User: Which surface does my minibinder cover on this tetratricopeptide repeat family protein from Piscirickettsia salmonis?

Target: MPKKIFVFDIDETLLTCPAFHDGLSIINDVPREVSHFCVYGESYEPSYTINREKIAVLMQAILSNNDEIAFVTAGNCSKQEIQFFCGVEYGINLPEDFCFYNKAQYKVYNLREIAAKYNAQYEDVILIDNCKCHTQSASRSGFSAIRADTNNIPLNNDPYDVSST

Starting binder: MAGRLDIEKLRKFAFEFIDQRFEEILEFIERMYKSGRISEEEYERLKEEAKQDKEKSKKEILKLLPQIEEFFERRNRR

This is the structural model for those sequences.
């Protein structure tokens, strides 16, 4: 059974800045003071975790199925920051050697490196990202892609990508 | 069977996670009230909103779990 590698974007996929998402309630985003260290470092504007429970359950399922979690972000978040963030926000302890790329300019290159590391078929490298351009370029390059948004991670749509084979 | 997700374990994890997060939110609301940052009216309202959010989160998880199961079953069969 081939190992799958789930590659998460960070900004606007796992967390968001309030300046972009008017109407986030204090209940949906509290407590999140710790999470702003993972994304914006010492920023005075807090970051808010989005899809928190859904992502926590998905990450637990990934690990329970003996699959891998990785990250590719265009942003400046550090590997240690996202590791801490996942522990606090999701109760997920990432292994120390998880694949992590920040400041990514062309995520397809990072996805190819991840596939090579795990000797994985491209379709078993699954990008989860809110950005249409990133998910489309990943799909055109042979990777699996799930386009997330602030309210949903559409796993229903992903079965159609698998079933087209 | 080998290679199948244990959906009941995932549900238990998710509900424990949601319950723990709810307790953390209540503790935060309590600190805001005792420090004078919110009124008694806001304190009661925020506690009720947290309770409703907890129940909503559990309902959302129950809808998500079959989708997770189907996703992994399809991919494990390839």
């Amino acid at each position: 059974m081939p190992k799958k590698i789930f590659v998460f974007d960070i900004d606007e996929t796992l967390l968001t800045c309030p300046a972009f998402h008017d109407g986030l309630s204090i209940i949906n985003d509290v407590p999140r003071e710790v999470s702003h260290f993972c994304v914006y470092g010492e920023s005075y504007e807090p970051s808010y975790t989005i899809n928190r429970e859904k992502i926590a359950v998905l990450m637990q399922a990934i690990l329970s199925n003996n699959d891998e979690i990785a990250f590719v972000t265009a942003g400046n978040c550090s590997k240690q920051e996202i590791q801490f963030f996942c522990g606090v926000e999701y109760g997920i302890n990432l292994p120390e050697d998880f694949c992590f790329y920040n400041k990514a300019q062309y995520k397809v290159y990072n996805l190819r490196e991840i596939a090579a590391k795990y000797n994985a078929q491209y379709e078993d490298v699954i990008l989860i990202d809110n950005c249409k351009c990133h998910t489309q370029s990943a799909s055109r390059s042979g990777f699996s892609a799930i386009r997330a948004d602030t309210n949903n991670i559409p796993l229903n749509n992903d079965p159609y990508d698998v079933s087209s084979t | 069977m080998a290679g199948r997700l244990d959906i009941e374990k995932l549900r238990k994890f998710a509900f424990e996670f949601i319950d723990q997060r709810f307790e953390e939110i209540l503790e935060f609301i309590e600190r805001m009230y005792k420090s004078g940052r919110i009124s008694e009216e806001e304190y009661e309202r925020l506690k009720e909103e947290a309770k409703q959010d907890k129940e909503k989160s559990k309902k959302e998880i129950l809808k998500l779990l079959p989708q997770i199961e189907e996703f992994f079953e399809r991919r494990n069969r390839r």

Advisor: The 78-residue binder lays two helices across the target helix running from Arg52 to Asn65. It also reaches the target's Ile26 and Ile27 on one side, and a nonpolar patch of Phe6, Ile126, Ile146 and Leu155 on the other. Every structure and binding outcome I describe is computed rather than measured.

User: In the first round, is the binder replacement Phe71Met tolerated without loss of affinity?

Advisor: No, predicted affinity falls sharply. Phe71, in the binder's second helix, rests against the target's Phe6, Ile126, Ile146 and Leu155, while methionine keeps only Phe6. The binder's Arg75 also loses its hydrogen bonds to the target's Ser144 and Glu123 backbone. A broad ring probably fills this patch better than a flexible chain does.

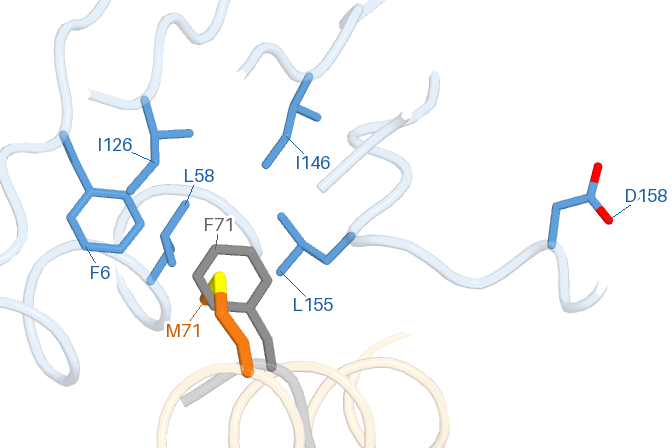
Phe71Met beside the target's Phe6, Ile126, Ile146 and Leu155, with the old side chain gray, the new one orange and target residues blue. Dashes in these pictures mark polar contacts in a single prediction; only those that persist from model to model count as bonds in the text.

User: Is Leu46Met something I'd regret ordering, binding-wise?

Advisor: Not really; predicted binding is about the same. Leu46, in the binder's second helix, meets the target's Ile26. Methionine finds no stable partner, and the binder's Met32 lets go of Ile26 too, suggesting that these contacts contribute little. The starting design stays.

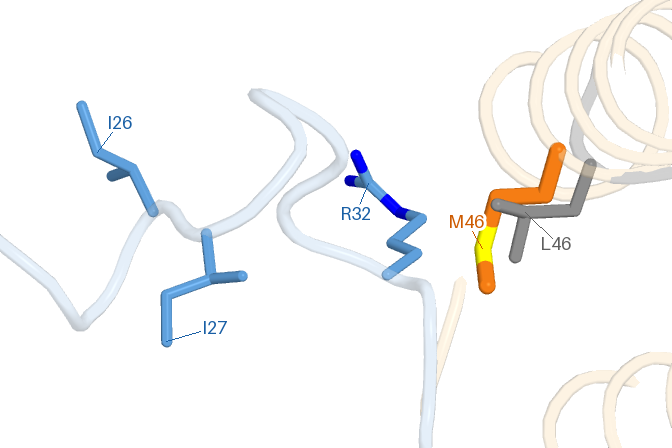
Leu46Met with the target's Ile26, Ile27 and Arg32.

User: Is Ile61His predicted to improve on the best design so far?

Advisor: No, it is a large predicted step backward. Ile61, in the binder's second helix, sits against the target's Glu53 and Val57. With histidine, the binder cannot be placed reliably. A polar ring may fit poorly where a branched hydrocarbon meets the target helix.

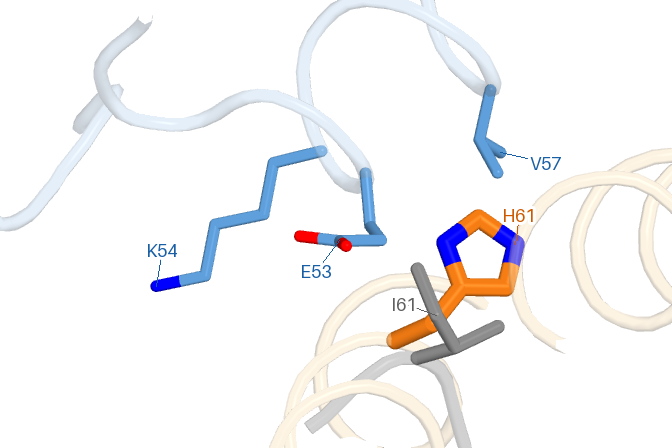
Ile61His laid onto the earlier design's pose, near the target's Glu53, Lys54 and Val57.

User: Does affinity survive Leu65Lys?

Advisor: No, it is expected to drop steeply. The binder's Leu65, also in the second helix, only grazes the target's Val57, yet the variant has no dependable binding position. So light a contact hardly explains the loss. Leucine may support the binder's own core, where a charge would be costly.

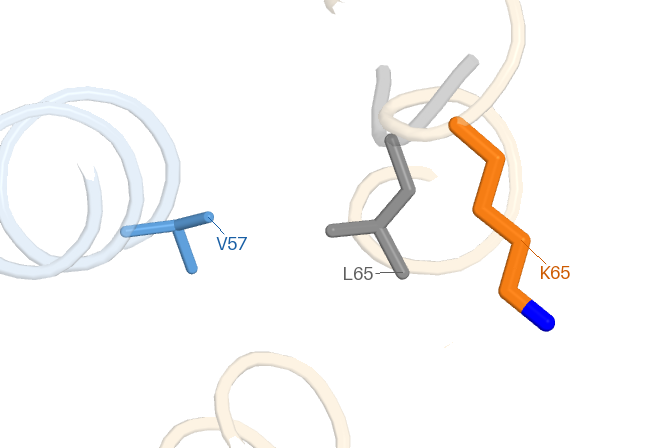
Leu65Lys superimposed on the earlier design's pose, beside the target's Val57.

User: Would I regret ordering Glu60Tyr?

Advisor: Probably; modelled binding gets worse. Glu60, in the binder's second helix, lies against the target's Lys54 and forms a salt bridge with it, whereas tyrosine merely brushes it. The binder's Phe72 gains the target's Leu58, but its Phe17, Met32 and Ile61 lose the target's Glu53, Ile26 and Val57, respectively. The ring seems to give up the charge pairing without supplying a close fit in exchange.

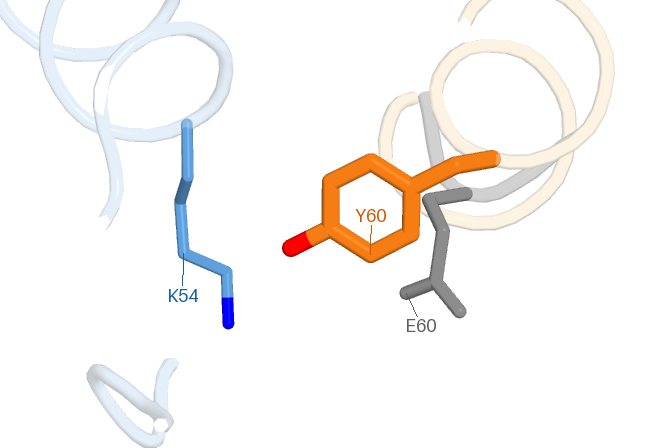
Glu60Tyr next to the target's Lys54.

User: Does Ala50Tyr beat the best design so far?

Advisor: No, the predictions are roughly equal. Ala50, in the binder's second helix, touches the target's Ile27, while tyrosine skims Val34 instead. The binder's Arg21 and Met32 lose contact with the target's Arg52 and Ile26, respectively. There appears to be room for a ring here, but no reward for it.

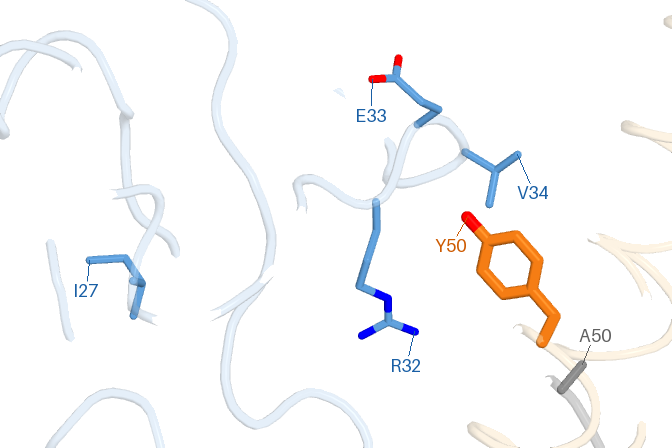
Ala50Tyr with the target's Ile27, Arg32, Glu33 and Val34.

User: Is Ala14Gly tolerated without loss of affinity?

Advisor: Yes, and predicted affinity even improves, so Ala14Gly is carried forward. In the binder's first helix, alanine and glycine both make only glancing contact with the target's Val57. The binder's Arg21 stops pressing against the target's Arg52, which might ease repulsion between positive charges. The contacts give no firm explanation, however, and glycine usually destabilizes a helix.

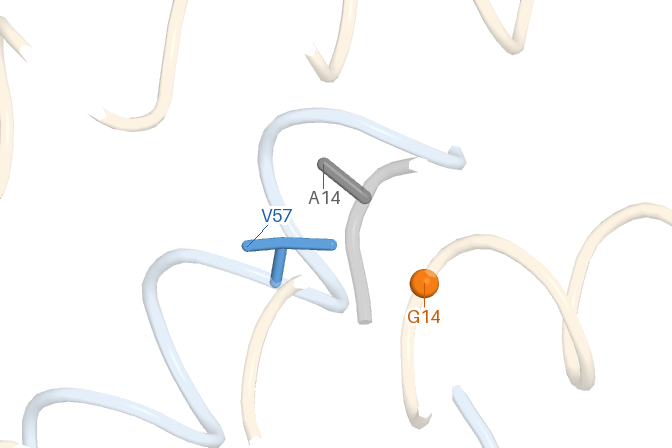
Ala14Gly beside the target's Val57.

User: On that background, is Phe13Tyr an order I'd regret?

Advisor: Probably; computed binding weakens. In the binder's first helix, either ring lies against the target's Ala56, Val57 and Gln60. Tyrosine adds a hydrogen bond to the backbone of the target's Tyr90, and the binder shifts position. Accommodating the hydroxyl may cost more than the new bond returns, so Phe13 stays.

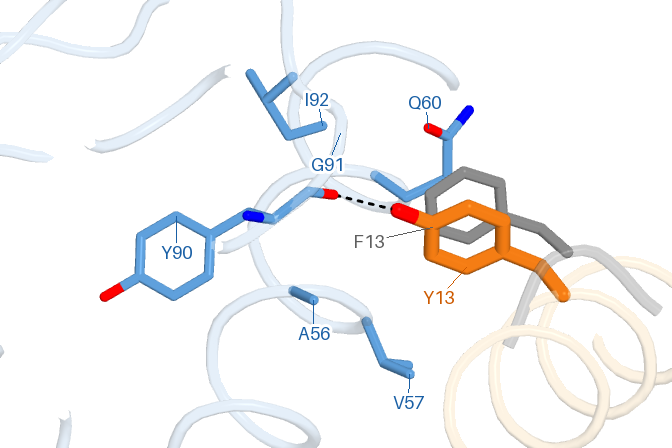
Phe13Tyr among the target's Ala56, Val57, Gln60 and Tyr90.

User: Is Ala2Glu an improvement on the best design so far?

Advisor: No, it is predicted to bind about equally well. Position 2 is in the loop at the binder's amino terminus, and neither side chain holds a lasting contact with the target. The added charge presumably stays in solvent.

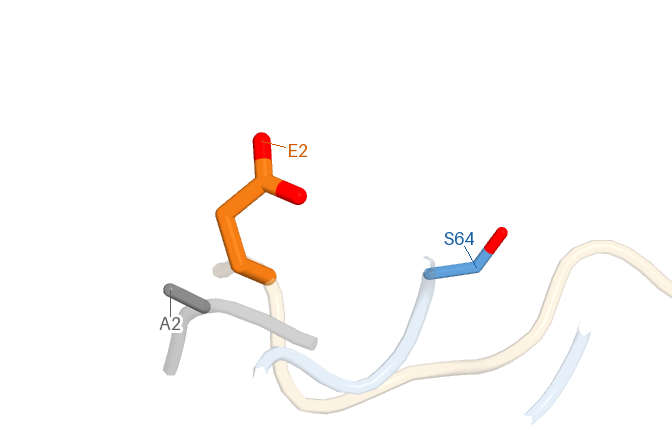
Ala2Glu with the target's Ser64.

User: Can the binder take Leu65Asp without losing affinity?

Advisor: No, the predicted loss is large. The binder's Leu65 has only a faint contact with the target's Val57, but aspartate leaves the binding arrangement uncertain, as lysine does. Since both charges fare badly, the likelier need is for a nonpolar side chain, perhaps to hold the binder's helices together.

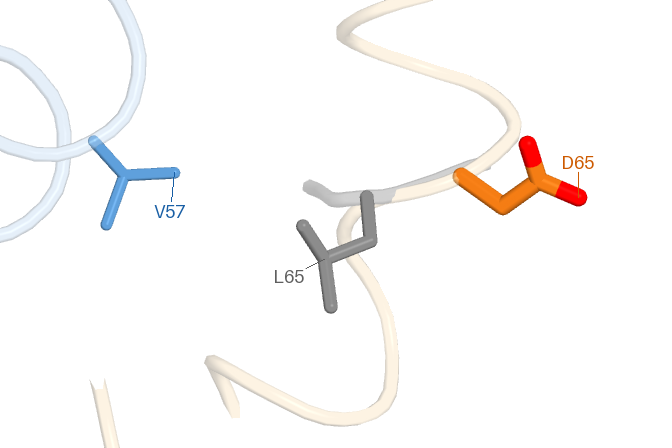
Leu65Asp laid onto the earlier design's pose, near the target's Val57.

User: Binding-wise, would I regret Ile25Asp?

Advisor: Probably; predicted binding gets much worse. In the best design so far, the binder's Ile25, in the first helix, leans on the target's His36, rather than on Ile27 as at the start. The aspartate variant yields no trustworthy placement. A short, charged side chain removes nonpolar surface and may also weaken the helix.

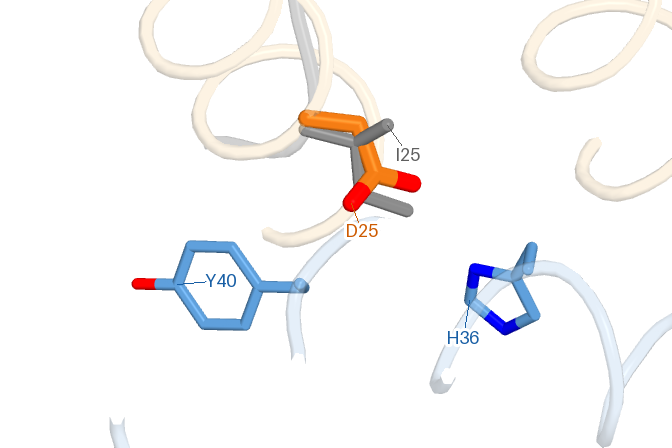
Ile25Asp overlaid on the earlier design's pose, with the target's His36 and Tyr40.

User: Is Leu64Phe expected to outdo the best design so far?

Advisor: Yes, it is a predicted improvement, and it joins Ala14Gly. Leu64, in the binder's second helix, contacts the target's Lys54 and Val57. Phenylalanine keeps Lys54 and trades Val57 for Ile153 and Leu155 in a target loop. The binder's Glu60 fits less closely against Lys54 but keeps its salt bridge. The larger ring plausibly helps by spanning the gap between the target's helix and those nonpolar loop residues.

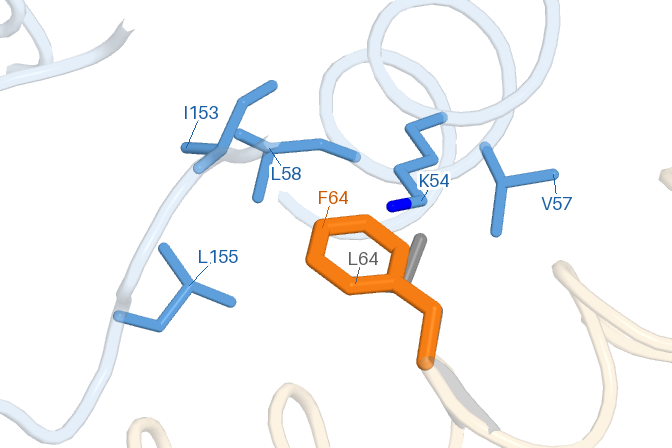
Leu64Phe among the target's Lys54, Val57, Leu58, Ile153 and Leu155.

User: Is Glu60Ile tolerated?

Advisor: Yes, with predicted affinity essentially unchanged, so it is not adopted. The salt bridge to the target's Lys54 disappears, but isoleucine nestles against Glu53 and Lys54. The binder's Ser57 gains a hydrogen bond to Glu53, while its Phe17 loses Glu53 and its Ile61 loses Lys54. The salt bridge thus looks replaceable when close contacts compensate, which tyrosine apparently fails to arrange in the starting design.

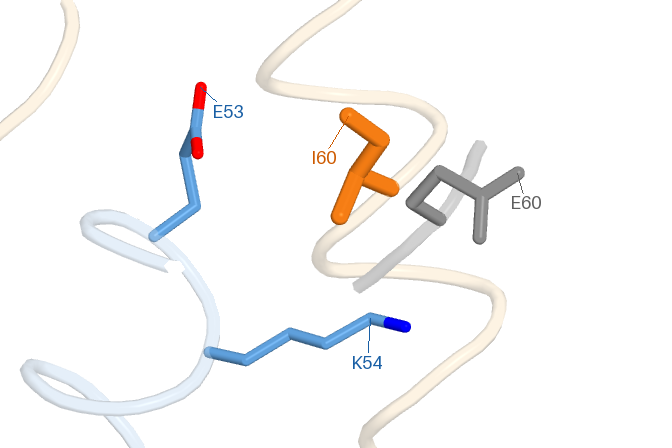
Glu60Ile beside the target's Glu53 and Lys54.

User: Would ordering Arg74Thr be cause for regret?

Advisor: Not really; modelled binding stays about level. Arg74, late in the binder's second helix, just reaches the target's Asn156, and threonine has no persistent contact. The binder shifts, and its Phe28 picks up the target's Phe37 without evident benefit. Arg74 remains, though it seems dispensable.

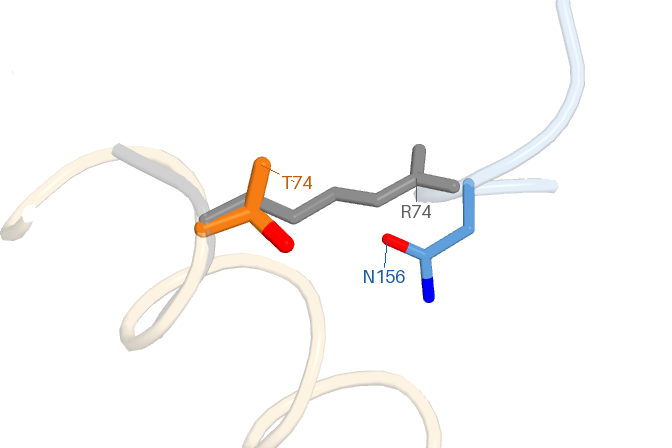
Arg74Thr near the target's Asn156.

User: Does Arg21Phe improve on the best design so far?

Advisor: No, it is a major step backward in the predictions. Arg21, in the binder's first helix, sits near the target's similarly charged Arg52, yet with phenylalanine no convincing complex emerges. The contacts do not explain this. The site, near the target's Glu53 and Glu89 as well, may suit a flexible polar side chain better than a nonpolar ring.

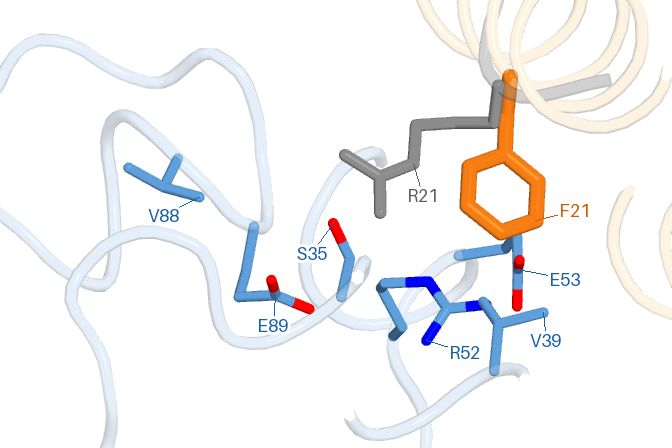
Arg21Phe laid onto the earlier design's pose, with the target's Arg52, Glu53, Val88 and Glu89.

User: Does affinity hold up with Ile68Val?

Advisor: Yes, it is computed to be about the same. Ile68, in the binder's second helix, touches the target's Val57 and Leu155, and the shorter valine retains only Leu155. A smaller branched, nonpolar side chain appears sufficient, but with no gain, isoleucine stays.

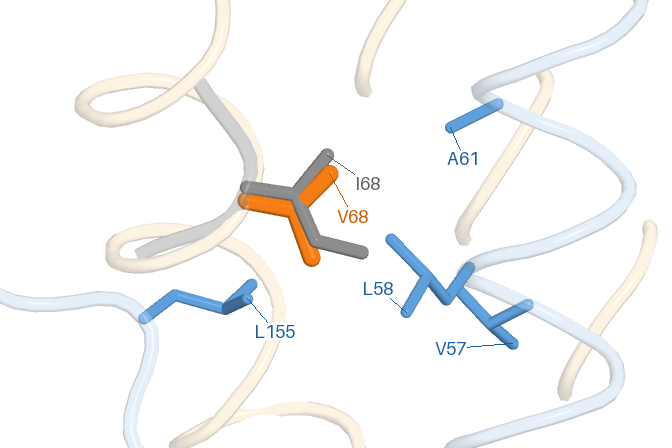
Ile68Val among the target's Val57, Leu58, Ala61 and Leu155.

User: Is Gln67Asn something I'd regret ordering?

Advisor: Probably; binding is predicted to be far worse. Gln67, in the binder's second helix, lightly brushes the target's Ile153, Leu155 and Asn156, and with asparagine the binder's position is unresolved. Those slight contacts do not account for so large an effect. Asparagine's poorer fit in helices is one possible cause.

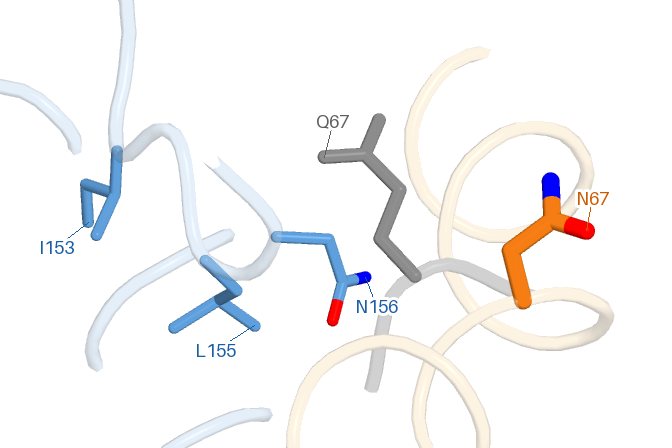
Gln67Asn superimposed on the earlier design's pose, beside the target's Ile153, Leu155 and Asn156.

User: Is Phe17Leu predicted to be better than the best design so far?

Advisor: Yes, predicted binding improves, and the replacement is kept. Phe17, in the binder's first helix, contacts the target's Arg52, Glu53, Ala56, Glu89 and Tyr90, while leucine keeps only Tyr90. Elsewhere, the binder's Asn76 gains a hydrogen bond to the target's Asn65, and its Ile61 loses the target's Val57. Reduced contact does not itself explain a gain, but a smaller side chain may sit more easily among these charged neighbours.

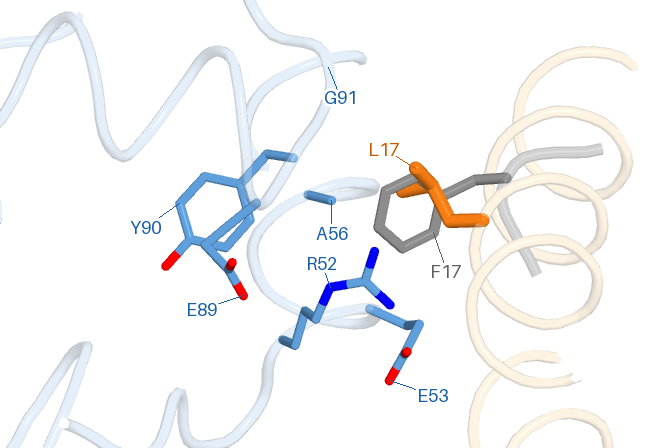
Phe17Leu with the target's Arg52, Glu53, Ala56, Glu89 and Tyr90.

User: Which design comes out best overall?

Advisor: The one carrying Ala14Gly + Phe17Leu + Leu64Phe. It is predicted to bind far better than the starting design, and its interface is modelled with confidence.

Final binder: MAGRLDIEKLRKFGFELIDQRFEEILEFIERMYKSGRISEEEYERLKEEAKQDKEKSKKEILKFLPQIEEFFERRNRR

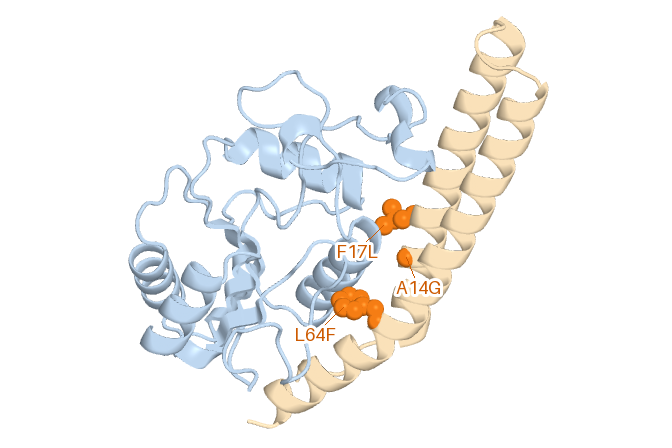
The whole final complex, with the target pale blue, the binder pale orange and the changes Ala14Gly + Phe17Leu + Leu64Phe as orange spheres.

User: What does this target want from a binder?

Advisor: The predictions favor a largely nonpolar face along the target's helix, with aromatic rings reaching the patches beside it. The binder's Phe71 covers the target's Phe6, Ile126, Ile146 and Leu155, and its Phe64 links the target's Lys54 to Ile153 and Leu155. Along the helix, they favor phenylalanine at binder position 13 and isoleucine at 61, with the smaller glycine at 14 and leucine at 17. The binder's Leu10 and Phe72 add nonpolar contacts and its Arg75 and Asn76 add hydrogen bonds, though no round tests these directly.

Binder positions 2, 46, 50 and 74 tolerate the replacements tried, 68 accepts valine, and 60 does comparably with glutamate or isoleucine. The predictions argue against charge at 65, aspartate at 25, histidine at 61, methionine at 71 and tyrosine at 13 or 60. They also favor keeping the binder's Arg21 and Gln67, so a nearby like charge or a faint contact is no assurance that a residue is free to change.